# Reading side-chain replacements in an antibody Fv against an acyl carrier protein

A loop histidine, flanked by threonines and followed closely by two glutamates, stood out on this acidic target, an acyl carrier protein from Nocardiopsaceae. All structures and outcomes below came from a structural model, so they are plausible predictions that no experiment has checked.

Target sequence: MAEPLKMEEMVEIISTCAGVDTDPVTAATHTFEELGVDSLAVMGMVTEIEHRTGRRLAEGADSSPGPTDLLDLVNGTITKEA

Starting Fv: VH: EVQLQQSGPELVQPGASVKISCKTSGYIGTLEVIHWVKQSHGKSLEWIGGIITSSGITSYKQSFKDKATLTVDKSSSTAYMELNSLTSEDSAVYYCATSRWDYWGQGTLVTVSA VL: DILLTQSPAILSVSPGERVSFSCRASQSVGKLLHWFQQRINGSPRLLIEYTSRRASGIPSRFSGSGSGTDFTLTINSVESEDIADYYCQQIKKLPFTFGSGTKLEIK

This is the structural model for those sequences.
Amino acid sequence: MAEPLKMEEMVEIISTCAGVDTDPVTAATHTFEELGVDSLAVMGMVTEIEHRTGRRLAEGADSSPGPTDLLDLVNGTITKEA
Amino acid sequence: EVQLQQSGPELVQPGASVKISCKTSGYIGTLEVIHWVKQSHGKSLEWIGGIITSSGITSYKQSFKDKATLTVDKSSSTAYMELNSLTSEDSAVYYCATSRWDYWGQGTLVTVSA
Amino acid sequence: DILLTQSPAILSVSPGERVSFSCRASQSVGKLLHWFQQRINGSPRLLIEYTSRRASGIPSRFSGSGSGTDFTLTINSVESEDIADYYCQQIKKLPFTFGSGTKLEIK
């Protein structure tokens, strides 16, 4: 059973991939735009998450409006399979 | 329709603790945040902290880190705030509110008797 | 902490008048500012989110404007039911903070 990605880990990924320092409560209540995370950074975050989890995320993951939306997608609501 | 129902008023002695509940209904989101807010009589609103209901992850305003403890019971959809070592300065109405601030509990009056 | 300064502390107007509430932030919050109404013995009620977007069910006489550090809530034509305290709130940076409030009185 795969361990779900936590908001604490998402905050770390935002810091490393986007250079934006935030906290889990702020991240859980804001969009990427509101946090100052641009779409290119979100694409890099998706790549990093795929590397960490060993999974390919569903198409459109890099268009997630905010950290909550991306986290929900990662944690098993959508799986991209052939 | 989301509703937040808080526990009733508390009259307590200095030095005691109180635990306020906030039961949510009508919401199913897994990453909802419950904010807690203090309003002293005749004064503005003050954010105490927030808790992510799915994980129990918390953030606190620094001045409340030693005063308040936020928890959640996922099985009952109820968030809690415990206030410890109460003094007259803790007498206030306490509110819970949802992530986007669009739903608030009715408030819980805490009175710390002299 | 980001300080929100509301002015004036009290507004006293007649029904039908236009009224404006000021909120000034100690540093930029972009558009991440909300306005709340609180009637006597009531919970805060979200009026305007993100500077200018009316919350669900809020009458069109309420509007908001501003950006950065200077924000305004306007009631186009005040009604007696608008007697309340009004608060701004920033959600840009922890800790989230509220303004000191402006009391609206109707003559």

Residues are numbered sequentially along each chain, not by an antibody scheme. Each variant was compared with the parent sequence, meaning the best design up to that point. The starting Fv could not be placed reliably on the target.

## 1. Heavy H35S and I57K

Heavy H35S in CDR-H1 and I57K in CDR-H2 gave a poorer predicted binder. A histidine ring gave way to a small hydroxyl group, and a branched hydrocarbon to a flexible cation. Positive charge might seem a natural match for an acidic target, but no dependable pose appeared.

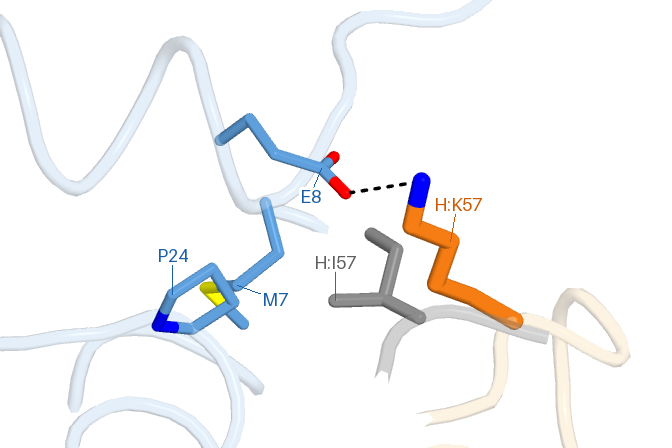
Heavy I57K near target Met7, Glu8 and Pro24, with the old side chain in gray, the new one in orange and target residues in blue. These views use one predicted model apiece and draw its polar contacts as dashes; only those that persist from model to model count as bonds in the text.

## 2. Heavy V33S and I52S

With heavy V33S and I52S, the variant was inferior by the score. Both replacements exchanged branched hydrophobic side chains for serine, in CDR-H1 and CDR-H2 respectively. This may have removed useful packing surface, although the placement was too uncertain to tell.

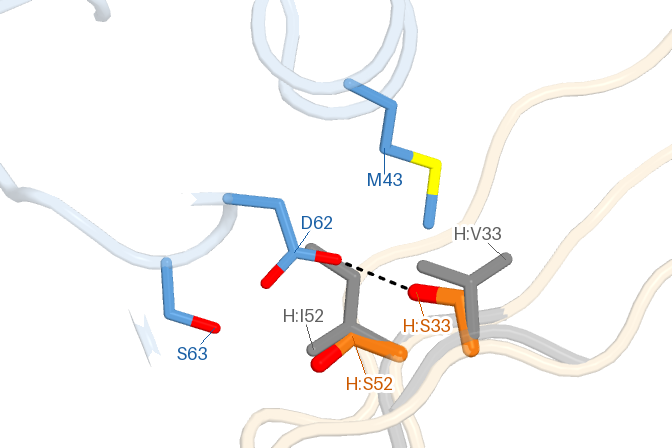
Heavy I52S and V33S with target Met43, Asp62 and Ser63, the parent overlaid on the new pose.

## 3. Heavy L31Q and light L32P

Pairing heavy L31Q with light L32P produced a poorer predicted binder. Each chain lost a leucine from its first CDR, one to a polar amide and the other to proline, which restricts the backbone. There were no trustworthy contacts to show which mattered.

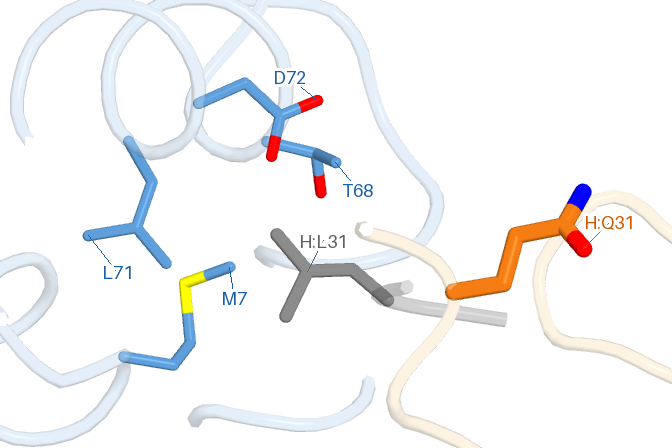
Heavy L31Q beside target Met7, Thr68, Leu71 and Asp72.

## 4. Heavy S59G and light L94Y

Heavy S59G with light L94Y was inferior to the parent sequence by the score. Glycine allowed CDR-H2 more freedom, while tyrosine put an aromatic ring in CDR-L3. The Fv still had no settled position.

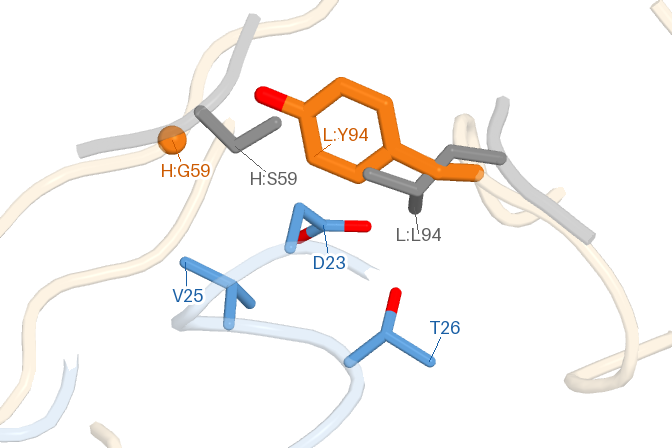
Light L94Y and heavy S59G near target Asp23, Val25 and Thr26.

## 5. Heavy L31H and G50F

Heavy L31H and G50F made the Fv a poorer predicted binder. Both introduced rings, the second at a CDR-H2 position that previously had no side chain. Crowding was a possible cause, but the uncertain pose could not confirm it.

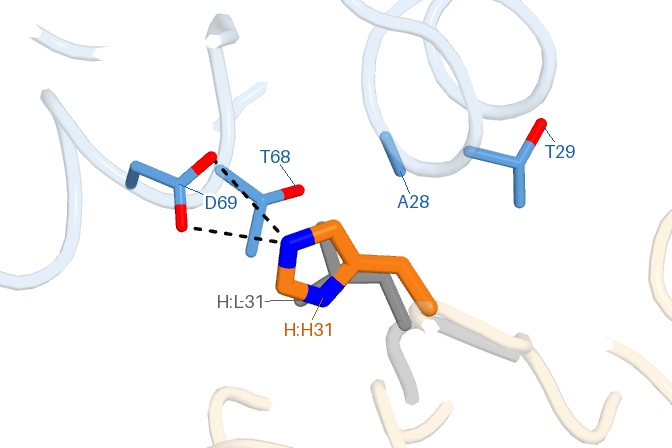
Heavy L31H with target Ala28, Thr29, Thr68 and Asp69, the parent superimposed on the new pose.

## 6. Heavy S99L and light L94K

The combination of heavy S99L and light L94K proved inferior by the score. CDR-H3 gained hydrophobic bulk, and CDR-L3 traded a hydrophobic side chain for a positive one. No reliable interface emerged to explain the result.

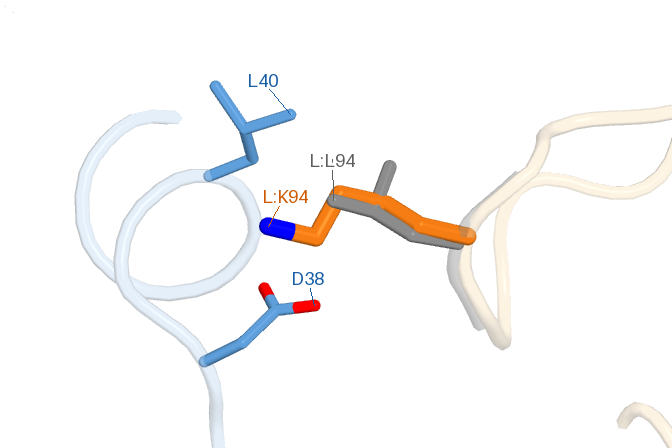
Light L94K near target Asp38 and Leu40, with the parent laid onto the new pose.

## 7. Heavy I52R and S99D

Heavy I52R plus S99D yielded a poorer predicted binder. The pair put a long cation in CDR-H2 and a short anion in CDR-H3. Charges are costly to bury without partners, though with the pose unresolved that explanation remained a guess.

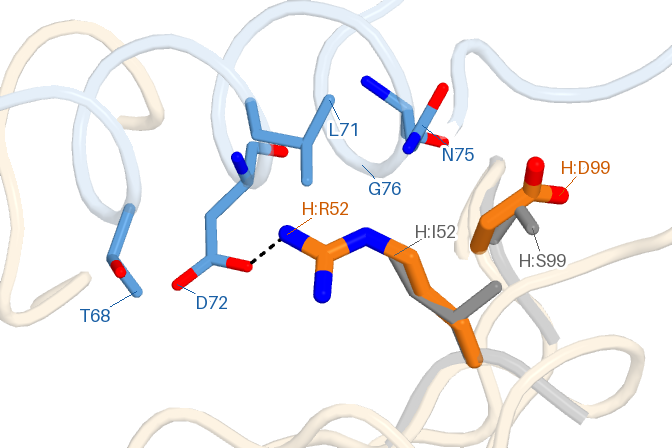
Heavy I52R and S99D with target Thr68, Leu71, Asp72 and Asn75, the parent overlaid on the new pose.

## 8. Heavy I57R and light L94W

After heavy I57R and light L94W, the design was inferior by the score. As in variant 1, heavy position 57 became positive, this time alongside a large indole in CDR-L3. The docking remained doubtful.

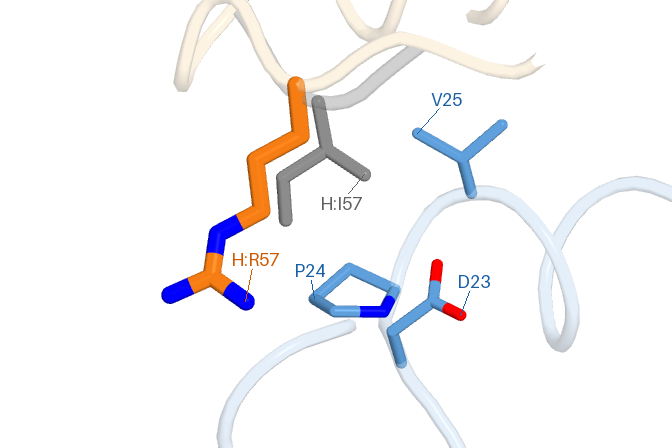
Heavy I57R beside target Asp23, Pro24 and Val25, with the parent fitted onto the new pose.

## 9. Heavy L31F and V33D

Two CDR-H1 replacements, heavy L31F and V33D, gave a poorer predicted binder, again without a credible pose. One enlarged a hydrophobic side chain, and the other added a carboxylate. As in variant 2, a polar substitute for heavy Val33 accompanied a loss, but neither was tested alone.

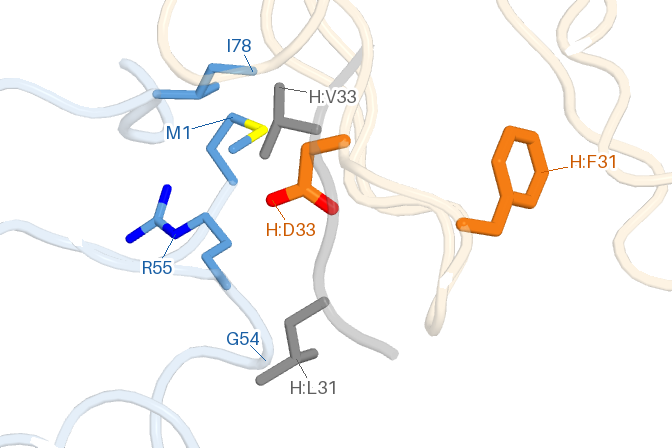
Heavy V33D and L31F with target Met1, Gly54, Arg55 and Ile78, the parent overlaid on the new pose.

## 10. Light L32F and I91V

Light L32F and I91V came out inferior by the score. Both preserved hydrophobic character, adding volume in CDR-L1 and trimming it in CDR-L3. The contacts were too uncertain to supply a reason.

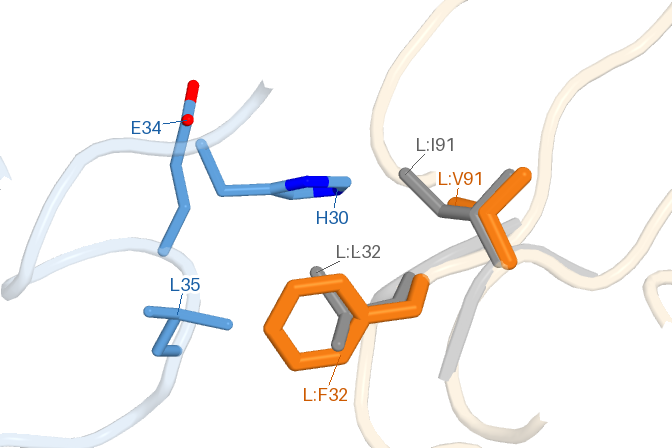
Light L32F and I91V near target His30, Glu34 and Leu35, the parent superimposed on the new pose.

## 11. Heavy T58Y and S99Q

The variant carrying heavy T58Y and S99Q was a poorer predicted binder. Small hydroxyl side chains in CDR-H2 and CDR-H3 became larger groups that could still form hydrogen bonds. Their extra reach brought no convincing placement.

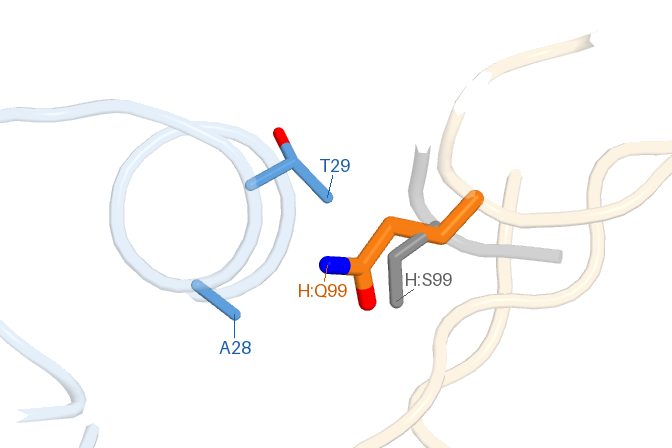
Heavy S99Q beside target Ala28 and Thr29.

## 12. Heavy G50S and S59N

Heavy G50S together with S59N was inferior by the score. These modest polar enlargements in CDR-H2 left the pose undefined, and the starting Fv remained the parent sequence.

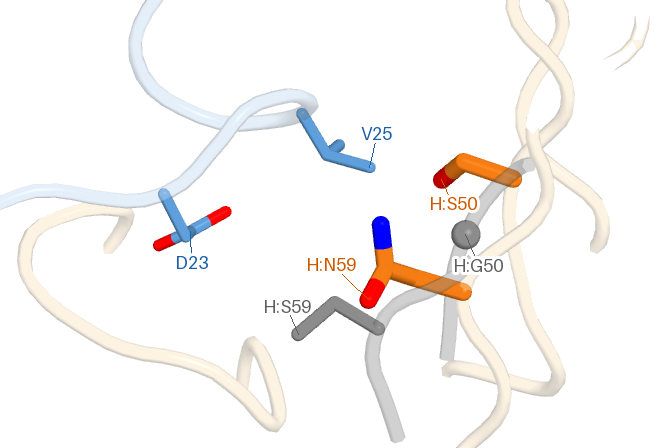
Heavy S59N and G50S near target Asp23 and Val25.

## 13. Heavy I57Y and S59E

Heavy I57Y and S59E made a far better predicted binder, and both were carried forward. The Fv now had a defined pose, in which heavy Tyr57 lay against target Glu8, Pro24 and Val25. Heavy Glu59 also touched target Val25, although its negative charge sat close to that of target Asp23.

A broad aromatic ring suits the nonpolar surfaces of proline and valine, so the tyrosine plausibly helped anchor CDR-H2. The glutamate offered a mixture of packing and possible repulsion. Because they arrived together, neither could be given the credit alone.

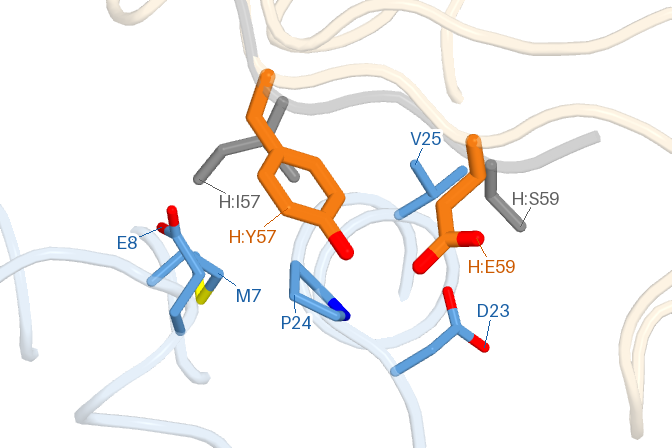
Heavy I57Y and S59E with target Met7, Glu8, Asp23, Pro24 and Val25.

## 14. Heavy S55E and light F96Y

Heavy S55E with light F96Y was superior by the score, and this variant became the parent sequence. Heavy Ser55 had made no consistent contact, whereas Glu55 rested against target Lys6 and hydrogen-bonded to the backbone of Met7. Light Phe96 had packed against target Thr26, and Tyr96 now formed a hydrogen bond with it. Heavy Ile52 also gained contact with target Ala28.

Both replacements apparently brought a polar group within reach of a partner, one through a longer side chain and the other through a hydroxyl on an existing ring.

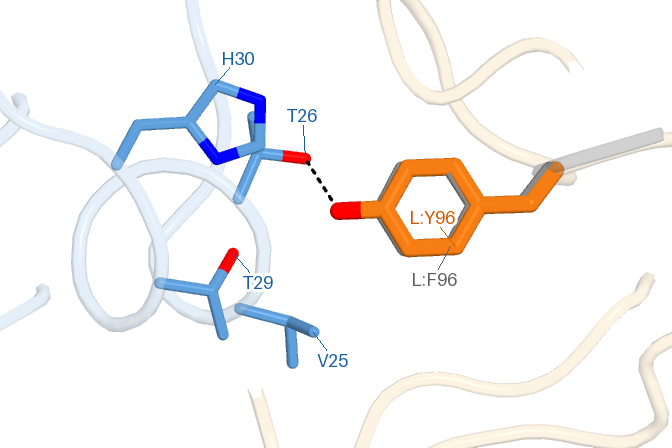
Light F96Y among target Val25, Thr26, Thr29 and His30.

## 15. Heavy I52Y and Y57R

Heavy I52Y and Y57R produced a far poorer predicted binder and were discarded. In the parent sequence, heavy Ile52 nestled among target Met7, Pro24, Val25 and Ala28, while heavy Tyr57 covered Glu8, Pro24 and Val25. After the replacements, the Fv could no longer be placed reliably.

Tyrosine may have been too large for the isoleucine's niche, or arginine a poor substitute for the neighbouring ring. Either could have disrupted this shared hydrophobic patch.

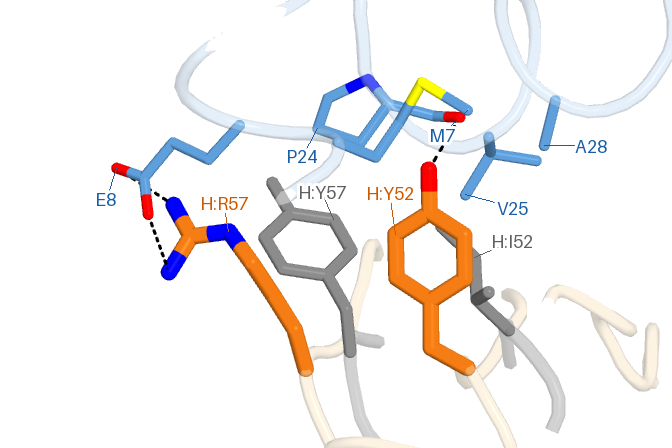
Heavy I52Y and Y57R with target Met7, Glu8, Pro24, Val25 and Ala28.

## 16. Heavy G50F and light Y96G

With heavy G50F and light Y96G, the design was far inferior by the score, so the parent sequence stood. Heavy Gly50 had only grazed target Val25, and Phe50 packed against it. Light Gly96, however, lost the tyrosine's hydrogen bond to target Thr26 and kept no lasting contact. The overall pose changed too.

The added ring may have displaced the Fv, or the deleted ring may have been a necessary support. A new local contact did not guarantee a better interface.

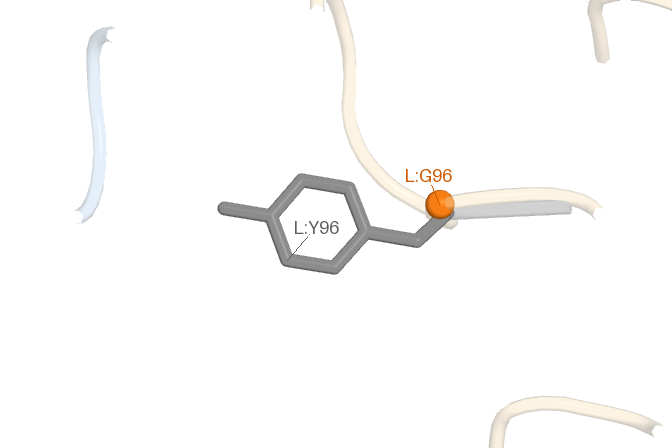
Light Y96G, with the parent overlaid on the new pose and no target residue close enough to draw.

## 17. Light Y50L and L94Y

Light Y50L and L94Y left the design about level by the score, and neither was kept. In CDR-L2, light Leu50 preserved packing against target Glu34 but could not make the tyrosine's hydrogen bond to it. Light Tyr94 lay against target Asp23, as leucine had. Elsewhere, light Leu32 lost its contact with target His30.

The tie suggested that the lost interactions contributed little, unless the larger ring at light position 94 compensated for them.

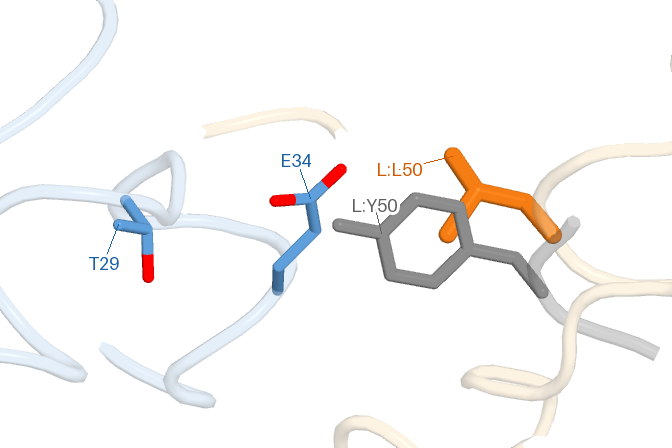
Light Y50L beside target Thr29 and Glu34.

## 18. Heavy S99G and light I91T

Heavy S99G and light I91T gave a far better predicted binder, and both were retained. Light Ile91 had packed against target His30 and hydrogen-bonded to it through its own backbone, whereas Thr91 made a side-chain hydrogen bond to that histidine. Heavy Ser99 had rested on target Thr29, which Gly99 only brushed. Light Tyr96 gained a hydrogen bond to the backbone of target Thr26, while light Tyr50 lost its bond to Glu34.

Threonine kept isoleucine's branching while offering a hydroxyl suited to the imidazole ring. The two smaller residues may also have let the loops settle more comfortably, although their separate contributions were unresolved.

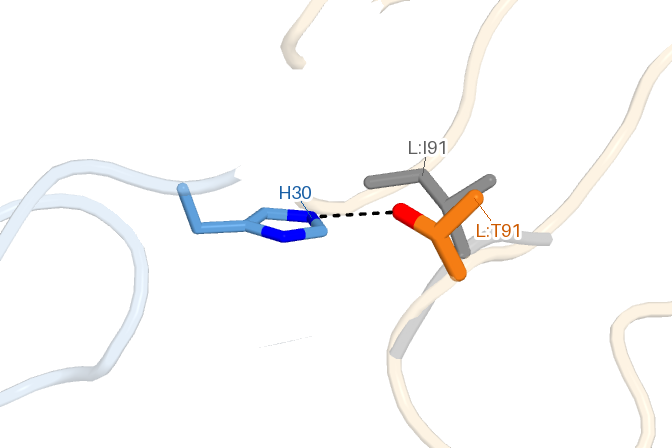
Light I91T beside target His30.

## What the predictions favored

Variant 18 was the best overall, far superior to the start by the score and with a confidently modelled interface. It carried heavy S55E, I57Y, S59E and S99G, plus light I91T and F96Y.

Final Fv: VH: EVQLQQSGPELVQPGASVKISCKTSGYIGTLEVIHWVKQSHGKSLEWIGGIITSEGYTEYKQSFKDKATLTVDKSSSTAYMELNSLTSEDSAVYYCATGRWDYWGQGTLVTVSA VL: DILLTQSPAILSVSPGERVSFSCRASQSVGKLLHWFQQRINGSPRLLIEYTSRRASGIPSRFSGSGSGTDFTLTINSVESEDIADYYCQQTKKLPYTFGSGTKLEIK

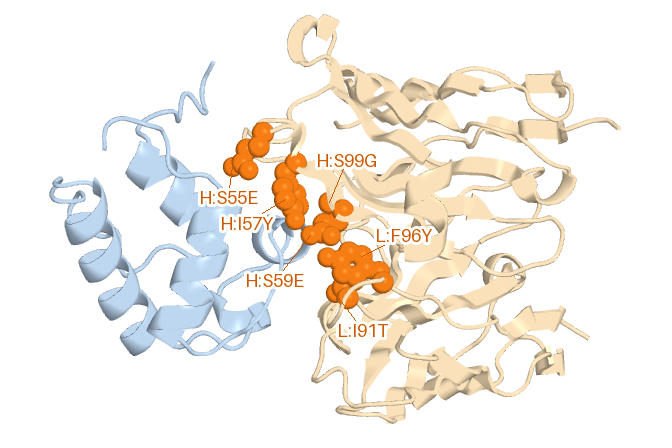
The whole final complex, with the target in pale blue, the binder in pale orange and side chains that differ from the start as orange spheres.

The predictions favored hydrophobic cover around target Pro24 and Val25, supplied by a branched aliphatic residue at heavy 52 and tyrosine at heavy 57. Beside them, glutamate at heavy 55 reached target Lys6 and the Met7 backbone. Heavy Glu59 was less clearly desirable, given its proximity to target Asp23. In CDR-H1, nonpolar heavy Leu31 covered target Thr68 and Leu71, heavy Val33 met Thr29, and heavy Thr30 hydrogen-bonded to Asp72.

On the polar side, the favored design offered hydroxyls, with light Thr91 for target His30 and light Tyr96 for target Thr26. Positive charge had a specific partner in target Glu34, which formed salt bridges with heavy Arg100 and light Arg53.

Since every replacement was tested in a pair, the cautions remained inferences. The predictions favored keeping heavy Ile52 and light Tyr96, using glycine rather than anything bulky at heavy 50 and 99, and avoiding polar residues at heavy 33 or positive charge at heavy 57.